Biochemist: The target is a TrmH family RNA methyltransferase from the bacterium Marivirga, possibly one domain of the full protein. These enzymes add methyl groups to RNA. Here is the target's sequence: MEELQKQHQDVVNSEHNKPLVIIAENLRTPENVGMVLRVAEAFAVKKVYFTGPHGIDLTTKVKRASRNTYQKIDFSFSESTLIVLEDLIKQQYEVVALEITKESIPVQEFSFADYAKVALVIGSERKGISEASLLEIPHSVHISLFGNNSSINVVSALSIALYEILRGN
The starting design, a minibinder of 85 residues, is this: MKTVTVNLTVLGTKFTFEKKQREKRRAVIVEVPESAGADKPSDVSAIVTVDGKEAEITDLSLVKYKNLDGEDVIAIVIQIAALSN

The two are predicted to dock like this:
């Protein structure tokens, strides 16, 4: 037996057909920006929208954190989350916030299969999704945590949510 | 769903919009051509009604962008207060 691990060039990934977009509101850390792009590419997300009053600079840190997957994924910047949400609603996306709110449910309890197109919103590292944006979003889901800490890194939460959304494909 | 009507005056030009949106939403977004020439919120006056009742506008901003149809537009982003019964 020569190796138990596959070589990267020998891996064949699955495919899915669910149109899925990410809105990352006010995400500032270059490492998190790059990791959102890497995770989005890994799950074949259709597009990532980075929103907020400051643009995102595609720095060396962002490119490195993405492991160069930024070249393989569609993304854009918008100063206004509300405009991005409006445009996605017009395109028949069902919008879901990844956020702990008074009305949120565990991500595995939301029936994503009921919707042809899903837009998932994540928020900033410190403040989450703004109240103005949350008012525009019909659904909130959260990752159930069982330790003493009430939160995890936003990209870690995103990865778990994307896996759950796509696990039936 | 509620019917929202927006009556804008943009530098003397009138625009009227009607759309349906979820009841809990407090943002109403409408678009005018970039050629309407507005640069700042004071260039726009707006009246918003929700199911025939005038809503209180709590914020109004303008964003120039290219919309889904590829048109250069000015998005008028209006936030309204919760409606009282």
């Amino acid at each position: 037996m020569e190796e138990l691990q596959k070589q990267h060039q020998d891996v064949v990934n699955s495919e899915h057909n669910k149109p899925l977009v990410i809105i990352a509101e006010n995400l500032r850390t270059p490492e998190n920006v790059g990791m959102v792009l890497r995770v989005a590419e890994a799950f074949a997300v259709k597009k990532v929208y980075f929103t907020g009053p400051h643009g995102i600079d595609l720095t060396t840190k962002v490119k490195r954190a993405s492991r160069n997957t930024y070249q393989k994924i569609d993304f854009s910047f918008s100063e206004s989350t509300l405009i991005v949400l409006e445009d996605l609603i017009k395109q028949q996306y069902e919008v879901v916030a990844l956020e702990i709110t008074k009305e949120s449910i565990p991500v595995q309890e939301f029936s994503f299969a009921d919707y042809a197109k899903v837009a998932l919103v994540i928020g900033s590292e410190r403040k989450g999704i703004s109240e103005a944006s949350l008012l525009e979003i019909p659904h909130s889901v959260h990752i159930s945590l069982f330790g003493n800490n009430s939160s995890i890194n936003v990209v870690s939460a995103l990865s778990i949510a994307l896996y759950e959304i796509l696990r039936g494909n | 769903m509620k019917t929202v009507t927006v009556n804008l005056t943009v530098l003397g030009t009138k625009f009227t919009f009607e759309k349906k949106q979820r009841e809990k939403r407090r943002a109403v977004i409408v678009e005018v051509p970039e050629s309407a020439g507005a640069d700042k919120p004071s260039d726009v006056s707006a009246i918003v009604t929700v199911d025939g009742k005038e809503a209180e506008i709590t914020d109004l901003s303008l964003v120039k962008y290219k919309n889904l149809d590829g048109e250069d537009v000015i998005a008028i982003v209006i936030q309204i207060a919760a409606l009282s019964n």
Where on the target does it sit?

Structural biologist: Mostly along one helix, where the target's Leu82 and Ile83 offer greasy surface and Glu86, Asp87 and Lys90 offer charge. A second patch runs from Leu135 through Glu136 to Pro138, and Glu103 sits in a loop nearby. The binder brings strands 2, 3, 5 and 6 and a loop holding Arg22, Lys24, Arg25 and Arg26. Every structure and every binding outcome we discuss is a computer prediction; none has been measured.

Biochemist: Then let's take the swaps one at a time, each judged against the current lead, which for now is the starting design. The first trial is Ala75→Leu. Ala75 is on the binder's strand 6, resting against the target's Ile83. What's this swap likely to do to binding?

Structural biologist: Likely diminish it, and by a large margin, so the starting design stays the lead. The model finds no placement it can trust, so there are no new contacts to read. Leucine is much bulkier than alanine, and perhaps there is no room for it.

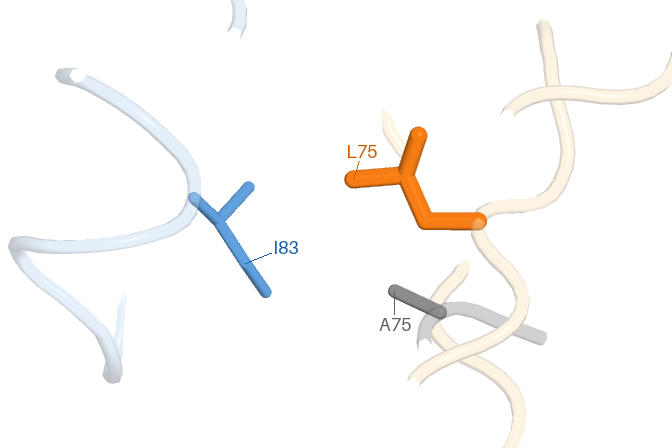
Close-up of Ala75→Leu, with the old side chain in gray, the new one in orange and the target's Ile83 in blue. Here and below, any dashes link polar atoms that lie close in one sampled model; the discussion ignores those that don't recur across predictions.

Biochemist: Next is Arg25→Asn, in the binder's loop. Arg25 forms salt bridges with the target's Glu86 and Glu136 and lies against Glu136. Does the swap make the binder–target association less stable?

Structural biologist: Yes, the association is predicted to become less stable, though not drastically, and the lead is unchanged. Asn25 still touches Glu136 and hydrogen-bonds to it, but both salt bridges are gone. Asparagine carries no charge, which probably explains the loss.

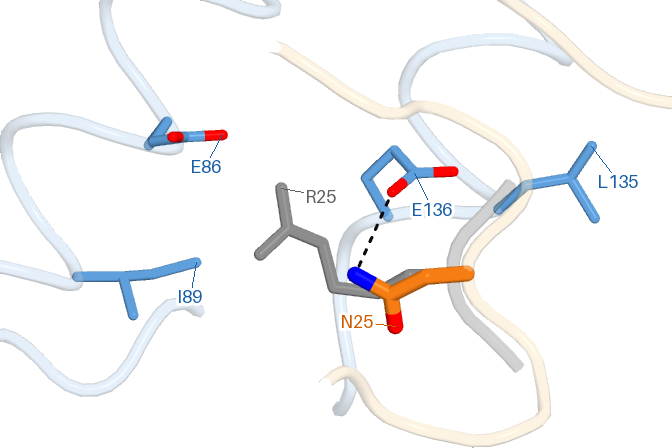
Close-up of Arg25→Asn with the target's Glu86, Ile89, Leu135 and Glu136.

Biochemist: Now Asp51→Asn. Asp51 is in a binder loop and makes no lasting contact with the target. Does this swap weaken or strengthen binding to the target?

Structural biologist: It strengthens it, according to the prediction, so the design with Asn51 becomes the current lead. Asn51 doesn't touch the target either, so the contacts don't explain the gain. One less negative charge facing a target site rich in acids might help from a distance, but that is only a guess.

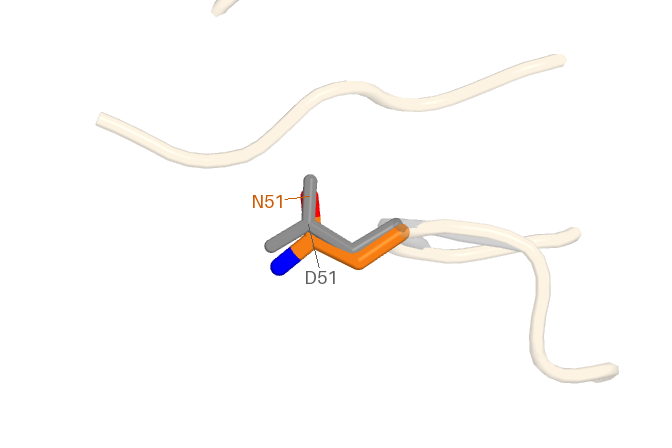
Close-up of Asp51→Asn, where no target residue is close enough to be drawn.

Biochemist: On that lead, take Ile29→Val in the binder's strand 3. Ile29 nestles against the target's Leu82 and Glu86. Is the Val29 variant going to bind the target worse?

Structural biologist: Yes, it's predicted to bind worse, and the lead keeps Ile29. Val29 still meets Glu86 but no longer reaches Leu82. Valine is slightly smaller, so the likely cost is lost greasy contact.

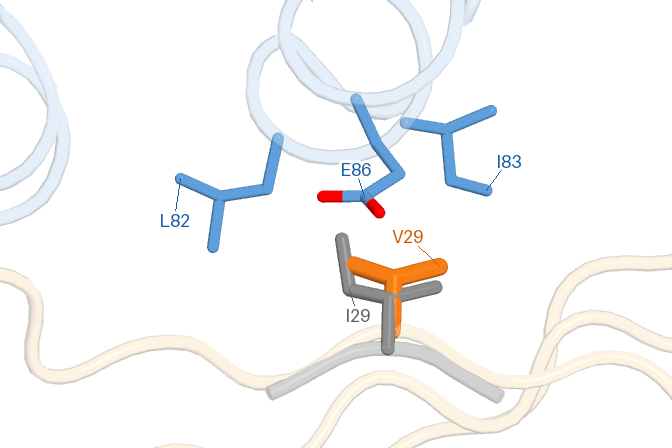
Close-up of Ile29→Val with the target's Leu82, Ile83 and Glu86.

Biochemist: Arg22→Tyr is next. The side chain of Arg22, in the binder's loop, hydrogen-bonds to the backbone of the target's Glu136 and lies against Pro138. What's the swap likely to do to binding?

Structural biologist: Likely diminish it, and the predicted drop is large. Arg22 stays in the lead. Tyr22 keeps its contact with Pro138 but loses the hydrogen bond to Glu136. An aromatic ring can rest on a proline, but here that doesn't seem to make up for losing arginine's charge and hydrogen bond.

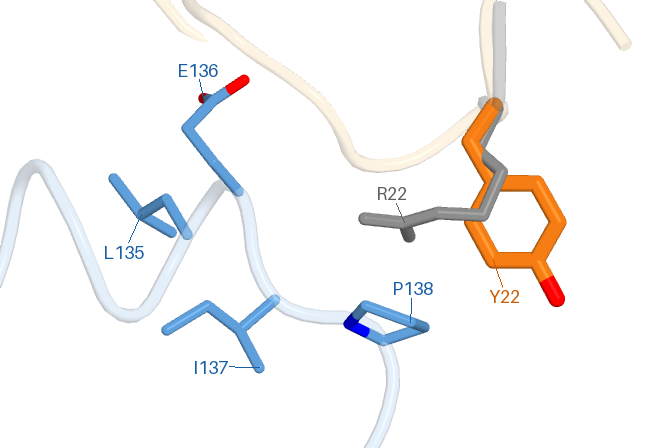
Close-up of Arg22→Tyr with the target's Leu135, Glu136, Ile137 and Pro138.

Biochemist: Back to strand 6 of the binder, with Ala75→Ile. In the lead, Ala75 still touches the target's Ile83. Does isoleucine there make the association less stable?

Structural biologist: Yes, much less stable by the prediction, and alanine stays. Once more the model can't settle on a dependable pose, so any contacts would be guesswork. Isoleucine, like leucine, is greasy but far larger than alanine, which again points to a lack of space.

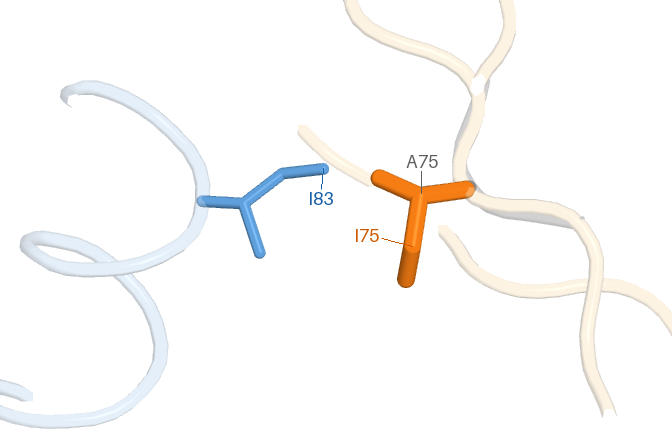
Close-up of Ala75→Ile, the variant laid onto the earlier design's pose, with the target's Ile83.

Biochemist: Then Arg25→Ile. The lead's Arg25 has its salt bridges to the target's Glu86 and Glu136. Does a greasy side chain weaken or strengthen binding to the target?

Structural biologist: It weakens it, with a large predicted loss, so Arg25 remains. The predicted complex is too uncertain to show what Ile25 touches. Isoleucine can't pair with either glutamate, and that is the likeliest problem.

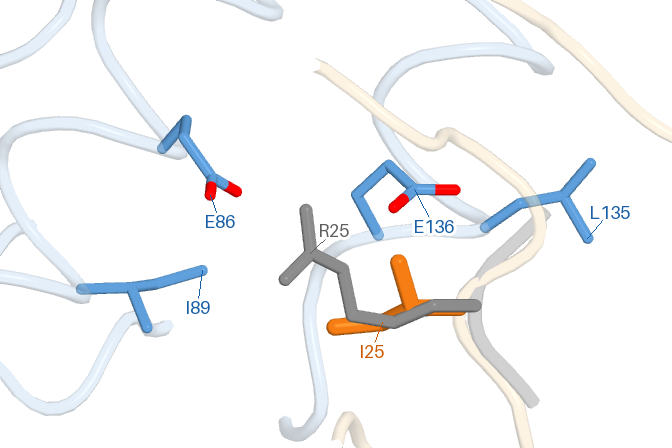
Close-up of Arg25→Ile, the variant laid onto the earlier design's pose, with the target's Glu86, Ile89, Leu135 and Glu136.

Biochemist: The neighboring loop residue is next, with Arg26→Ser. Arg26 lies against the target's Leu135, and its own backbone hydrogen-bonds to Glu136. Is the Ser26 variant going to bind the target worse?

Structural biologist: Yes, far worse as predicted, and the lead holds. No reliable arrangement emerges, so the new contacts can't be read. Serine is short and uncharged, so it may give up both the reach to Leu135 and a positive charge near the target's acids.

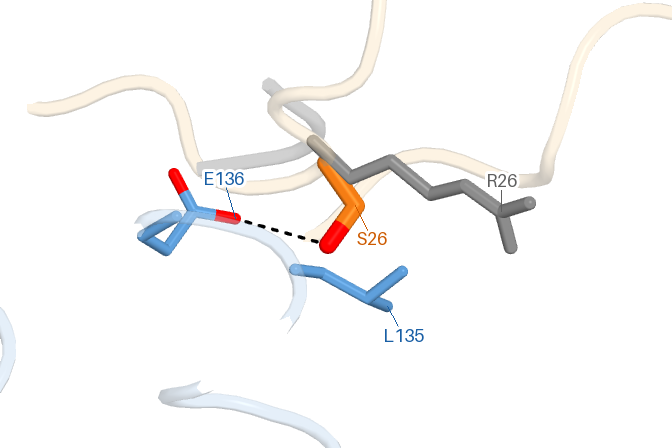
Close-up of Arg26→Ser with the target's Leu135 and Glu136.

Biochemist: Arg25→His now. Arg25 is still the residue bridging to the target's Glu86 and Glu136. What's histidine likely to do to binding?

Structural biologist: Likely diminish it, and strongly, so the lead doesn't change. His25 still rests against Glu136, but both salt bridges vanish. Elsewhere, the binder's Arg22 loses its hydrogen bond to the Glu136 backbone and Glu31 loses its salt bridge with the target's Lys90. Histidine is often uncharged near neutral pH, so it is probably a poor stand-in for arginine.

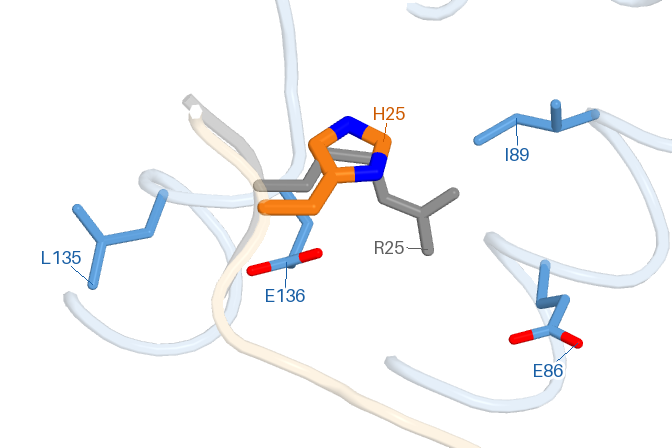
Close-up of Arg25→His with the target's Glu86, Ile89, Leu135 and Glu136.

Biochemist: Here is a charged option at the strand 6 position, Ala75→Glu, again facing the target's Ile83. Does that make the association less stable?

Structural biologist: Yes, much less stable in the prediction, and Ala75 stays. The pose is again too doubtful to interpret. Glutamate is also larger than alanine, so size remains a reason that covers every swap tried here so far, though a charge beside Ile83 may not help.

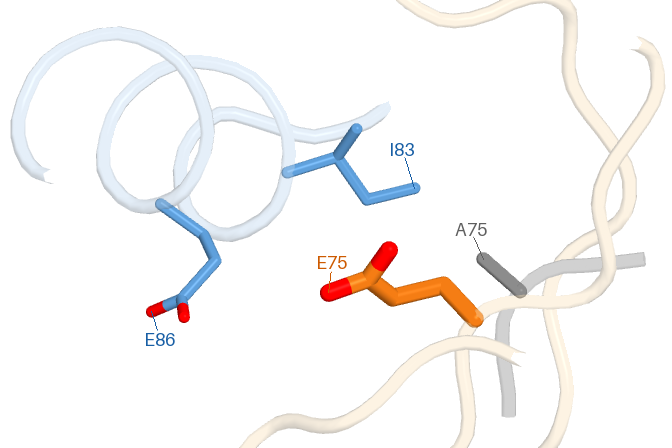
Close-up of Ala75→Glu with the target's Ile83 and Glu86.

Biochemist: Ala75→Leu comes round again, this time on the lead that carries Asn51. Ala75 has the same neighbor, the target's Ile83. Does the swap weaken or strengthen binding now?

Structural biologist: It weakens it, and the predicted loss is large here too. The lead stands. There is still no pose worth trusting, so Asn51 doesn't appear to make leucine any easier to accommodate.

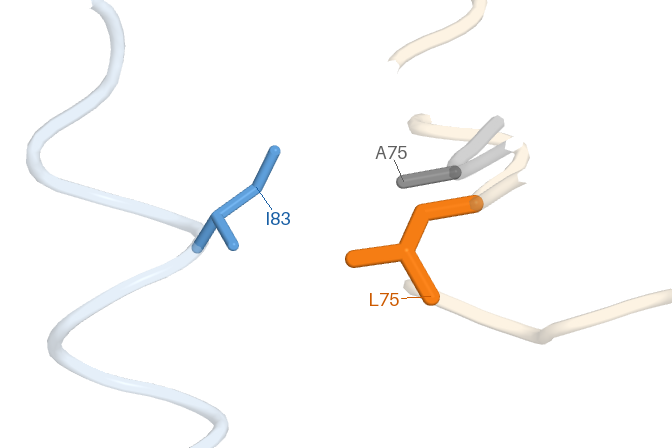
Close-up of Ala75→Leu in the later trial, with the target's Ile83.

Biochemist: Next is Ala27→Glu, in the binder's strand 3. Ala27 fits against the target's Leu82 and Glu136, and its backbone hydrogen-bonds to Glu136. Is the Glu27 variant going to bind the target worse?

Structural biologist: Yes, far worse by the prediction, so Ala27 is kept. The model offers no firm placement for this variant. A larger, negative side chain next to the target's Glu136 would probably be both crowded and repelled.

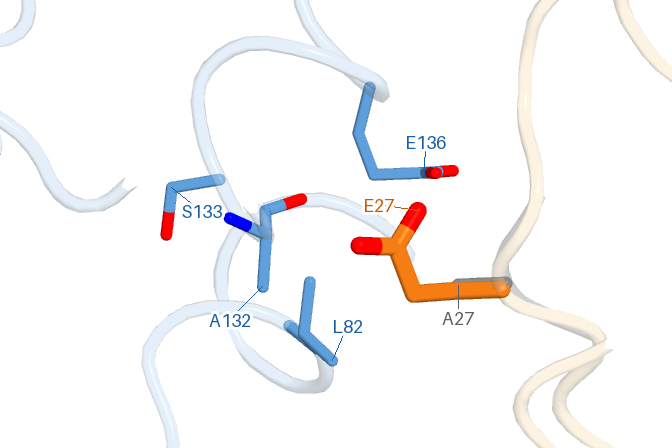
Close-up of Ala27→Glu, the variant laid onto the earlier design's pose, with the target's Leu82, Ala132, Ser133 and Glu136.

Biochemist: Now Tyr65→Arg in the binder's strand 5. Tyr65 lies against the target's Ile83 and hydrogen-bonds to Asp87. What's this swap likely to do to binding?

Structural biologist: Likely enhance it. The variant is predicted to beat the lead, so the new lead carries Arg65 as well as Asn51. Arg65 keeps the contact with Ile83 and forms a salt bridge with Asp87. There is a price: the binder's Glu31 loses its salt bridge with Lys90, and Val63 loses touch with the target's Glu79. Pairing opposite charges at Asp87 plausibly outweighs that.

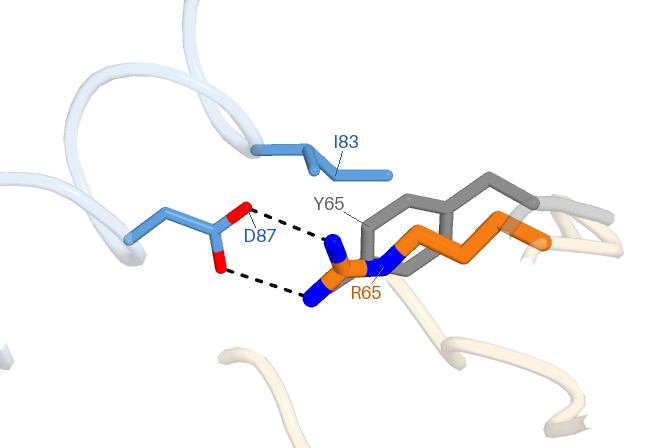
Close-up of Tyr65→Arg with the target's Ile83 and Asp87.

Biochemist: On this lead, consider Arg25→Glu. Arg25 still has its salt bridges to the target's Glu86 and Glu136. Does reversing the charge make the association less stable?

Structural biologist: Yes, a great deal less stable, as predicted, and Arg25 stays in the lead. Glu25 sits against Glu136 with a matching negative charge, and the salt bridges are gone. The binder's Val63 picks up Glu79 and its Leu68 picks up Lys90, but neither seems to offset the likely repulsion.

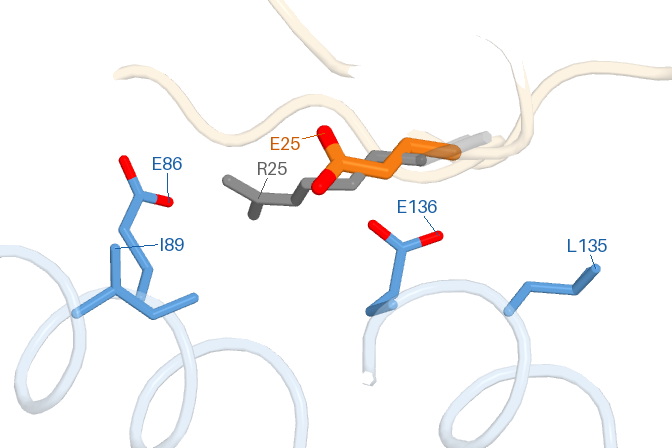
Close-up of Arg25→Glu with the target's Glu86, Ile89, Leu135 and Glu136.

Biochemist: Leu68→Phe is in a binder loop, where Leu68 touches the target's Asp87 and Gln91. Does a bigger, aromatic side chain weaken or strengthen binding?

Structural biologist: It weakens it, by a plain predicted margin, so leucine remains. Phe68 keeps Gln91 but loses Asp87. The larger ring probably can't settle where leucine does.

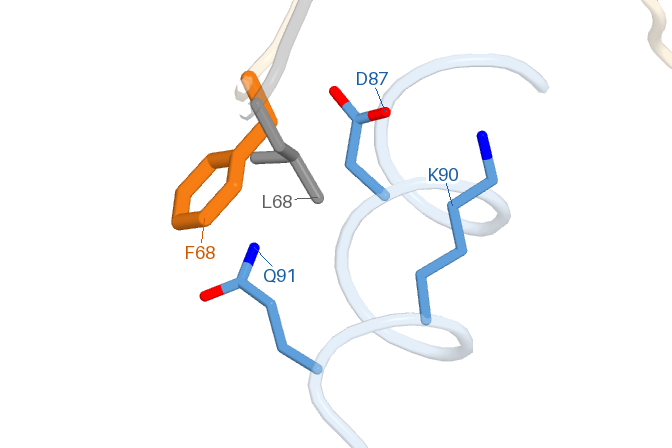
Close-up of Leu68→Phe with the target's Asp87, Lys90 and Gln91.

Biochemist: Then Arg26→Leu. Arg26 rests against the target's Leu135, with its backbone hydrogen-bonded to Glu136. Is the Leu26 variant going to bind the target worse?

Structural biologist: Yes, far worse in the prediction, and the lead is unchanged. Yet Leu26 keeps both of those contacts, and the binder's Leu68 even gains Lys90, so the contacts don't account for the drop. Leucine does lack arginine's positive charge, which may matter near so many acids, but that is tentative.

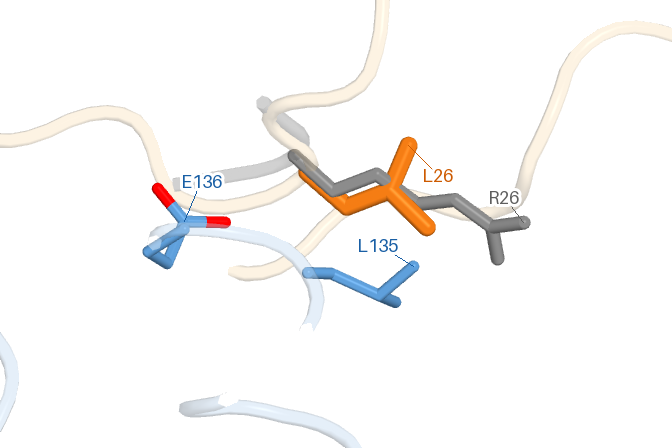
Close-up of Arg26→Leu with the target's Leu135 and Glu136.

Biochemist: Leu68→Asp puts a negative charge in that other loop, in place of a leucine that touches the target's Asp87 and Gln91. What's it likely to do to binding?

Structural biologist: Likely diminish it, to a plain degree, so Leu68 stays. Asp68 holds no lasting contact with the target, although the binder's Val63 gains Glu79. Aspartate is polar and shares its charge with Asp87, so it likely has little reason to stay close.

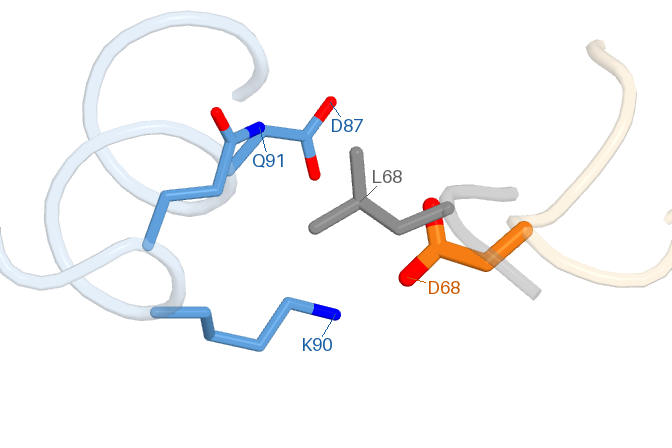
Close-up of Leu68→Asp with the target's Asp87, Lys90 and Gln91.

Biochemist: And Ile29→Asn, in strand 3 of the binder? In this lead, Ile29 sits against the target's Leu82, Ile83 and Glu86. Does asparagine there make the association less stable?

Structural biologist: Yes, much less stable by the prediction, so Ile29 is retained. Asn29 hydrogen-bonds to the backbone of Leu82 but gives up the greasy contacts. One polar link probably can't repay that loss.

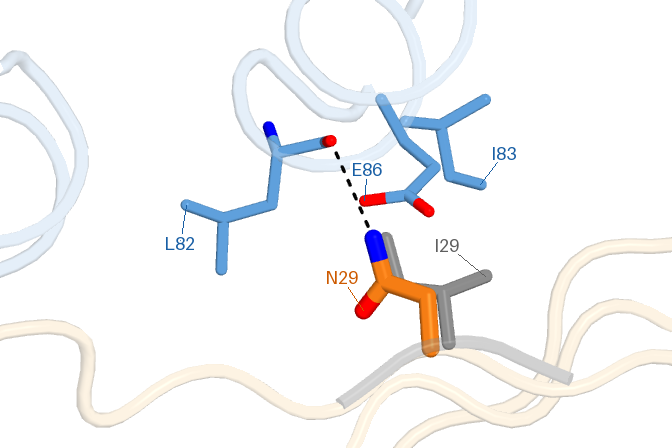
Close-up of Ile29→Asn with the target's Leu82, Ile83 and Glu86.

Biochemist: So which design is the overall best?

Structural biologist: The one carrying Asp51→Asn and Tyr65→Arg together. It is predicted to bind far better than the starting design, and its modelled interface is confident. Its sequence is: MKTVTVNLTVLGTKFTFEKKQREKRRAVIVEVPESAGADKPSDVSAIVTVNGKEAEITDLSLVKRKNLDGEDVIAIVIQIAALSN

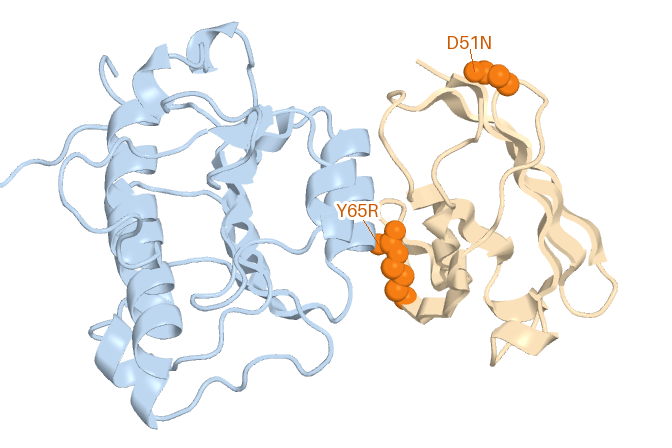
The whole final complex, with the target in pale blue, the binder in pale orange and the side chains that differ from the start as orange spheres.

Biochemist: What does this target want from a binder, then?

Structural biologist: The predictions favor positive charge facing its acids. Arg25 should stay arginine to answer Glu86 and Glu136: asparagine costs least there, while histidine, isoleucine and glutamate cost far more. Arg65 suits Asp87, and Arg22 suits the Glu136 backbone beside Pro138. Arg26 also looks important, though its contacts don't fully say why. Lys19 and Lys24 pair with Glu86 and Glu103, but no swap tests them.

Biochemist: And the greasy part?

Structural biologist: The predictions favor isoleucine at position 29, against Leu82 and Ile83, and leucine at 68, beside Asp87 and Gln91. Val63 and Val77 also line this surface, untested. Positions 27 and 75 favor a small alanine: every larger side chain tried at either is predicted to do great harm. Avoid negative charge near Glu136 and Asp87, and don't trade greasy contact at 29 for a polar group. Asn51 is worth keeping, but its benefit has no contact to explain it.